# Nanobody designs against CitB

The target is the transcriptional regulator CitB from Vibrio: MMELIDVLIVEDETSIADVHSFYLKQTARFRPVGVAQSINEARNMVRILKPKLIFLDNYLPDGRGIEFLKELTHQPQAPDVIFITAASDMETVREAVRCGVFDYLLKPIAYDRVQNSLERYLKYISSLRANDSVNQRHVDEPI

The starting nanobody, numbered sequentially along its chain, is: DVQLVESGGGLVQPGGSLRLSCAASESISSDDPMAWYRQGPGEQRELVAVIYSPDDKRYADSVKGRFTISRDNAKNMVYLLMSNLRPEDTAVYYCNRVGGRPWGQGTQVTVSS

Structure prediction before any mutation:
């Protein structure tokens, strides 16, 4: 029985969130379990839905995604994050990388870039499970 | 566009029970997760319960063990059975697909002695 990876999409533009949902469903390996259109919604949904992965946009009506990312890093079992922002926001990208995001995507988002990121995420998760079962080596995980 | 109509709210004493209903104007795919949200006075709308399948239901910690979400796909209905109600459950309750828009009018639940 195949276990889908739960993904929360944090994005205030519905058309963009719909595109992300569509790309996730096309994989048959990921399930979009919710769409949060603000940081407050995202905080609530992370607590309740406990996603494994978050697509996090930086620009939200009630603040910046980078600040929410930092908040998440202080939580036990924080979800992995794919950070999404404008190409002109490279300082924020560097900050997100320092917070240990799994990947970042620059707008405008292309299907191939999302698919590549998701394929790498699947390999990353598989590698962590093999490592945990074989040698008990600690592996740094993006937070 | 699917229209959603919430009903079943009212004034109830602490410890009481209510069953909320959500009627959809047309068939909603059984693959679309359905949810109940609530919005208290001066607060933002927040997720309360989600049903992905009969075996995958998720709840806010504040309502876990007291609220039960269910759906009847044949009738295009979603339900929220609320028991052991508390004053902090006072809110307007909305149903929707998870991440869905637009919102219906909601149904008011008031828990007061």
């Amino acid at each position: 029985m195949m276990e889908l990876i739960d993904v929360l999409i944090v994005e205030d533009e519905t058309s963009i969130a719909d595109v992300h949902s569509f790309y996730l469903k096309q994989t048959a390996r990921f399930r979009p379990v919710g769409v949060a259109q603000s940081i407050n919604e995202a905080r609530n949904m992370v607590r309740i839905l406990k996603p494994k992965l978050i697509f996090l946009d930086n620009y939200l009506p009630d603040g910046r995604g980078i600040e929410f990312l930092k908040e998440l890093t202080h939580q036990p079992q924080a979800p992995d994050v794919i950070f999404i922002t404008a190409a002109s926001d490279m300082e924020t990208v560097r900050e997100a990388v320092r917070c240990g995001v799994f990947d970042y995507l620059l707008k405008p988002i292309a299907y191939d870039r999302v698919q590549n990121s998701l394929e790498r995420y699947l390999k990353y998760i598989s590698s962590l499970r093999a490592n945990d079962s074989v040698n008990q080596r600690h592996v740094d995980e993006p937070i | 566009d699917v229209q959603l109509v919430e009903s079943g709210g009212g004034l109830v004493q602490p410890g009481g029970s209510l069953r909320l209903s959500c009627a959809a104007s047309e068939s909603i795919s059984s693959d679309d997760p359905m949810a109940w949200y609530r919005q208290g006075p001066g607060e933002q709308r927040e997720l309360v319960a989600v049903i992905y399948s009969p075996d995958d239901k998720r709840y806010a910690d504040s309502v876990k063990g007291r609220f039960t979400i269910s759906r009847d796909n044949a009738k295009n209905m979603v339900y929220l059975l609320m028991s052991n109600l508390r004053p902090e459950d006072t809110a307007v309750y909305y149903c929707n697909r998870v991440g869905g828009r637009p919102w219906g009018q909601g149904t008011q639940v008031t828990v007061s002695s």

All structures here are computer models, and every effect on binding is predicted from those models, not measured.

## CDR2 and CDR3 near target V33 and E41

For Y52->R in CDR2, the predicted call is binding much weakened relative to the baseline, which is the starting design. Binder Y52 rests against target V33, a loop residue, and hydrogen-bonds to its backbone. With arginine there, the model cannot place the binder reliably. Losing the ring and adding a positive charge near target R31 may both contribute.

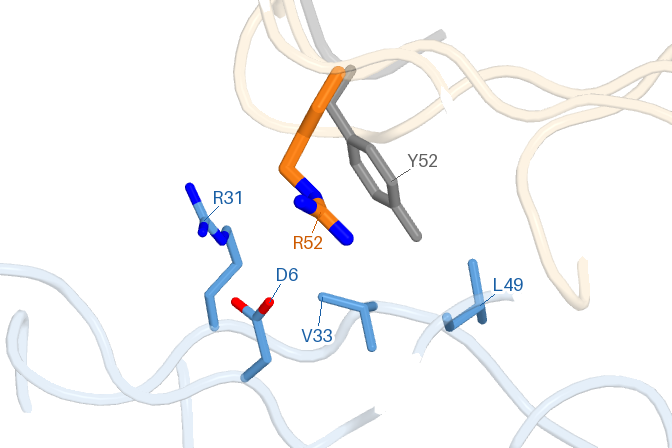
Y52->R with target D6, R31, V33 and L49, showing the old side chain in gray, the new one in orange and target residues in blue. In every panel, a dashed line is a polar contact in that particular model; the description keeps to bonds found in a majority of the models.

After V98->Y in CDR3, the binder likely binds far more loosely. The valine sits against G34 in a target strand, and the tyrosine reaches V33 as well. Elsewhere, however, binder L47 loses its backbone hydrogen bond to target N44, binder V50 leaves target L49, and binder R101 loses its hydrogen bond to target Q37. Glycine allows a close approach, so a larger side chain here may push the surfaces out of register.

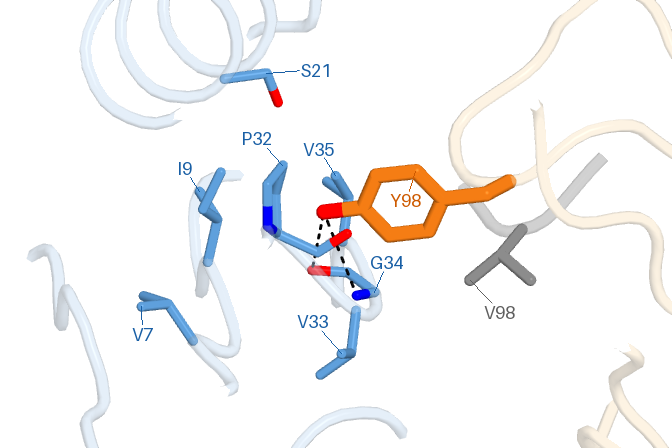
V98->Y with target V7, I9, S21 and the stretch from P32 to V35.

Here R101->Y, also in CDR3, keeps predicted binding about steady. The arginine hydrogen-bonds to target Q37 and forms a salt bridge with target E41, whereas the tyrosine finds no lasting partner. Binder V50 also slips off target L49. These polar contacts seem to add little, perhaps because water competes for them. The edit is not kept.

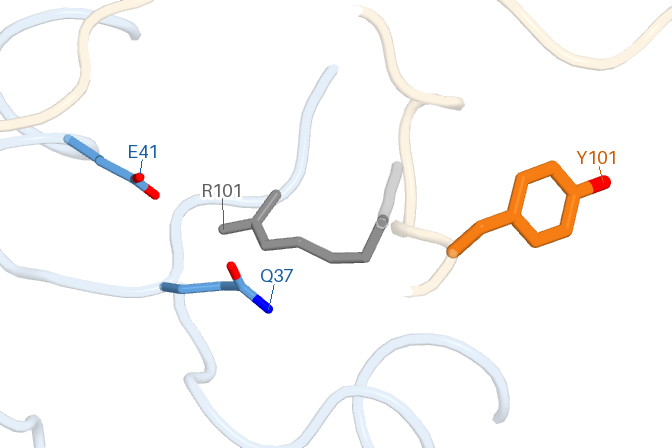
R101->Y with target Q37 and E41.

## The CDR2 face along target R31, I48 and L49

With R58->N, modelled binding worsens sharply. Binder R58 forms a salt bridge with D6 in a target strand, hydrogen-bonds to the backbone of L49 in a target helix and lies against that leucine, all despite the like charge of target R31 nearby. The asparagine design has no dependable binding mode. A short, neutral side chain probably cannot supply the reach or the charge this site uses.

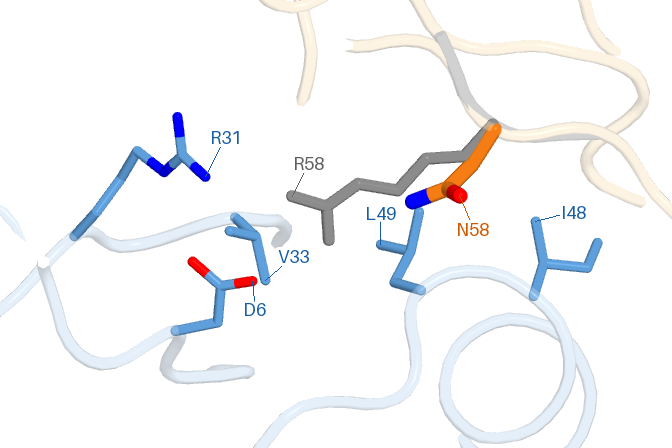
R58->N laid onto the earlier design's pose, with target D6, R31, V33, I48 and L49.

Swapping in V50->K is expected to leave a much weaker binder. The valine makes a nonpolar contact with target L49, and with lysine the model settles on no clear arrangement. A charged group between target V33 and L49 would likely give up water without gaining a partner.

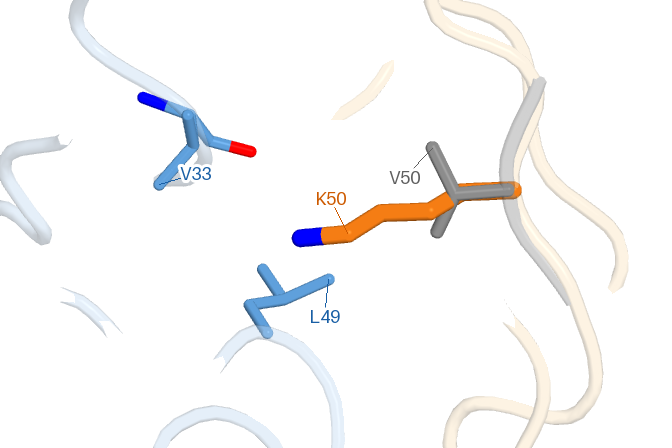
V50->K laid onto the earlier design's pose, with target V33 and L49.

For D56->A, the prediction is binding far below the baseline. The aspartate forms a salt bridge with R31 in a target strand. Alanine removes the carboxylate, and the binder's placement becomes uncertain. The negative charge may both hold target R31 and offset its repulsion of binder R58.

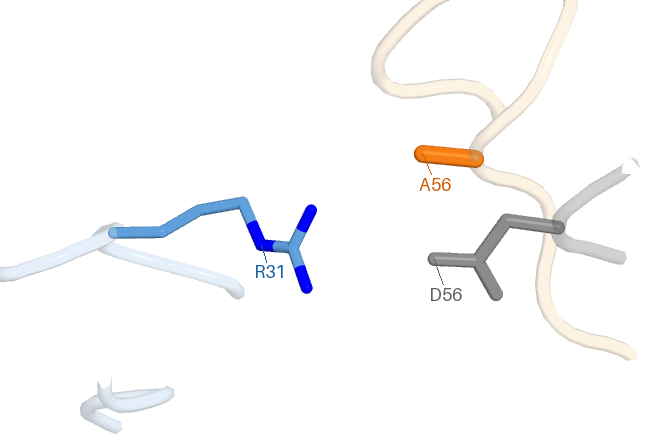
D56->A with target R31.

After Y52->W, the binder likely binds much more loosely. Tryptophan lies against target R31 and V33 but lacks the tyrosine's hydrogen bond to the V33 backbone. A salt bridge also appears between binder D32 and target K25, without rescuing the design. Since arginine fares badly here too, the site may suit tyrosine's particular size and shape, though the contacts alone do not establish this.

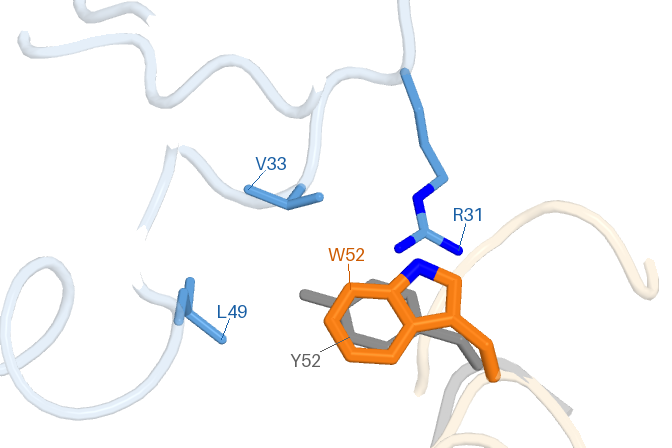
Y52->W with target R31, V33 and L49.

Here Y59->E lowers predicted binding. Tyrosine and glutamate alike only graze target I48, and the visible difference is that binder V50 loses touch with target L49. The contacts at position 59 do not explain the drop, so the effect may be indirect.

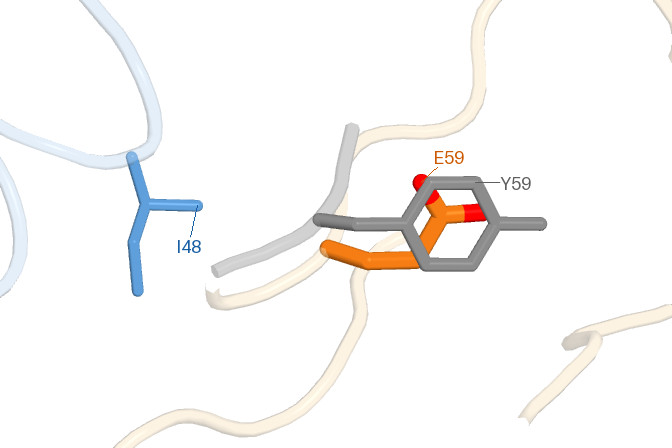
Y59->E with target I48.

With D56->F, computed binding worsens greatly. The salt bridge to target R31 is no longer possible, and the model finds no convincing way to seat the binder. Small alanine and bulky phenylalanine give the same result, which points to the missing carboxylate more than to size.

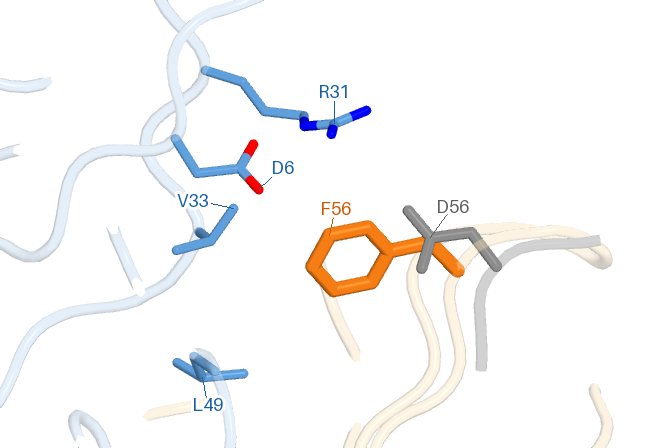
D56->F with target D6, R31, V33 and L49.

Swapping in V50->Y is predicted to leave a stronger binder, and this design becomes the baseline. Where valine touches only target L49, the ring spans V33 and L49, plausibly filling a nonpolar space that valine leaves open and lysine suits poorly.

The surrounding contacts shift too. Binder D32 gains a salt bridge to target K25, and binder V98 now reaches target V33. Binder Y52 gives up V33, hydrogen bond included, to lean on target R31, while binder R101 loses its salt bridge to target E41. Neither of those polar links appears essential.

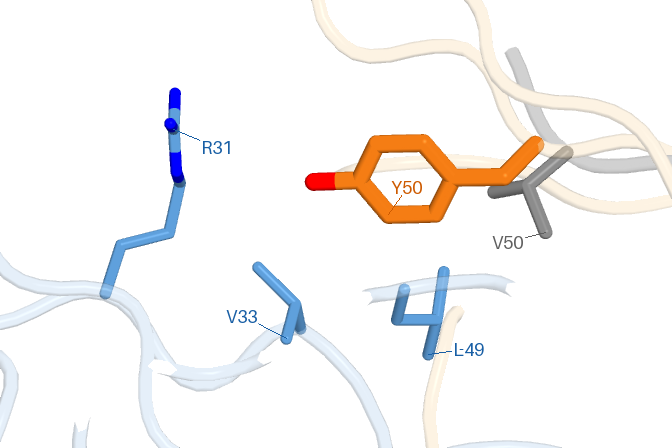
V50->Y with target R31, V33 and L49.

## CDR3 and CDR1 near target G34 and K25

For V98->I, the predicted call is weakened binding relative to the Y50 baseline. Both side chains sit against target V33 and G34, so the contacts show no cause. Together with the earlier tyrosine, the result suggests little room for anything larger than valine.

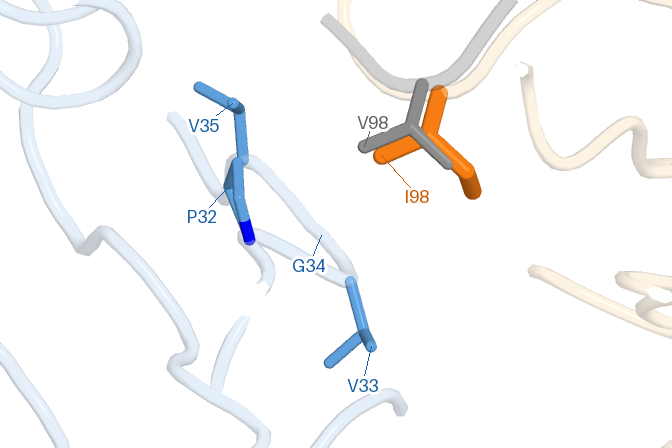
V98->I with target P32, V33, G34 and V35.

After D32->A in CDR1, the binder likely binds far less tightly. The aspartate pairs with K25 on a target helix, whereas alanine makes no persistent contact. Binder V98 trades target V33 for M45, and framework residue L47 of the binder loses target L49. The salt bridge may therefore help align the wider interface.

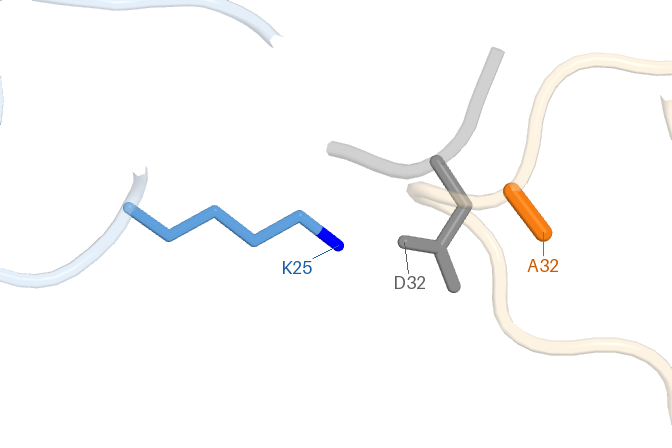
D32->A with target K25.

Here D32->W lowers modelled binding steeply. Tryptophan only brushes target S21 and K25, and again binder L47 loses target L49 and binder V98 loses target V33. The same losses with a small and a large neutral residue suggest that the charge is what matters.

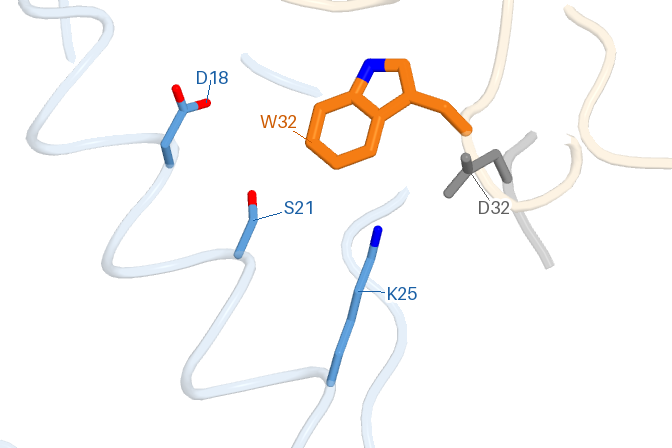
D32->W with target D18, S21 and K25.

## CDR2 beside target I48 and L49

With Y59->N, predicted binding worsens by a wide margin. The tyrosine has only a glancing contact with target I48, yet the asparagine design cannot be positioned with any certainty. As with glutamate, direct contacts offer no explanation. The ring may support the binder's own structure next to R58.

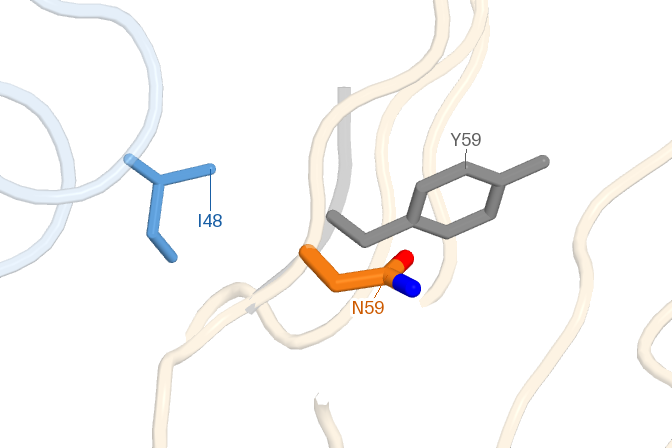
Y59->N with target I48.

Swapping in Y50->F is expected to leave a stronger binder, and the edit is carried into the baseline. Phenylalanine keeps the ring's contacts with target V33 and L49 and drops only the hydroxyl, which has no evident hydrogen-bond partner on the target. A fully nonpolar ring probably suits this patch better. Binder R101 also moves, leaving target Q37 to rest against T14 and form a salt bridge with D18, both helical target residues. That shift may share in the gain.

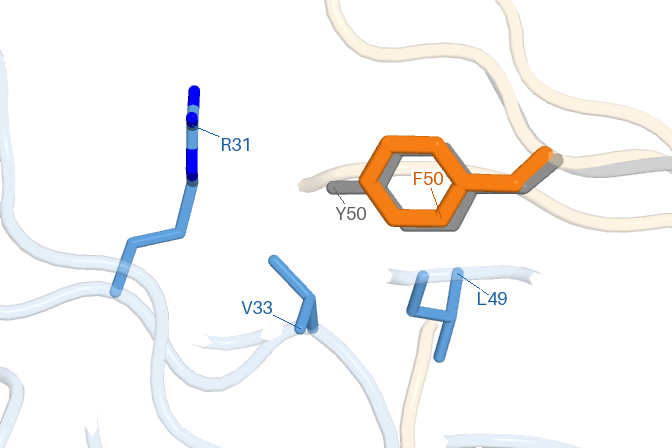
Y50->F with target R31, V33 and L49.

For R58->V, the prediction is binding much weaker than the F50 baseline. Valine can offer neither the salt bridge to target D6 nor the side-chain hydrogen bond to the backbone of target L49, and no reliable complex emerges. Like asparagine, it is short and uncharged, and the improved position 50 apparently cannot compensate.

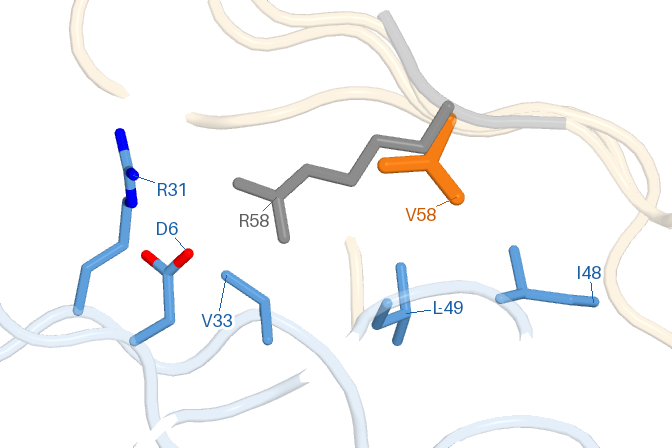
R58->V laid onto the earlier design's pose, with target D6, R31, V33, I48 and L49.

## The interface as a whole

The best design differs from the start only by V50->F, reached by way of tyrosine. It has a confidently modelled interface and is predicted to bind far better than the starting nanobody.

Its sequence is: DVQLVESGGGLVQPGGSLRLSCAASESISSDDPMAWYRQGPGEQRELVAFIYSPDDKRYADSVKGRFTISRDNAKNMVYLLMSNLRPEDTAVYYCNRVGGRPWGQGTQVTVSS

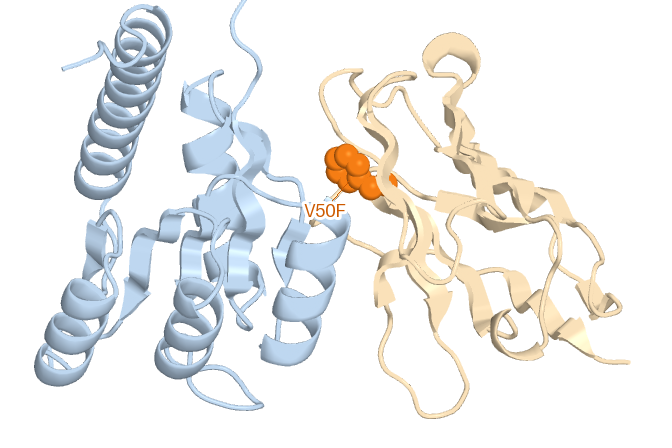
The whole final complex, with the target in pale blue, the binder in pale orange and the side chain that differs from the start as orange spheres.

The predictions favor a nonpolar center with matched charges around it. At the center, binder position 50 does best with an aromatic ring across target V33 and L49, phenylalanine ahead of tyrosine. Binder framework residues L47 and A60 cover the neighboring target I48, with L47 also touching L49, and binder P33 lies against target R31, though these positions remain untested. Binder position 98 favors a compact valine over target V33 and G34, and position 52 favors tyrosine beside target R31.

Around that center, the models favor arginine at binder position 58 for target D6 and the L49 backbone, aspartate at 56 for target R31, and aspartate at 32 for target K25. Binder R101 changes partners between designs and looks dispensable in the starting one, although its later pairing with target D18 has not been probed.

The predictions argue against putting lysine at binder position 50, enlarging 98, exchanging Y52 for arginine or tryptophan, or removing the charge at 32, 56 or 58. They also favor keeping binder Y59, whose replacements lower predicted binding even though it hardly meets the target.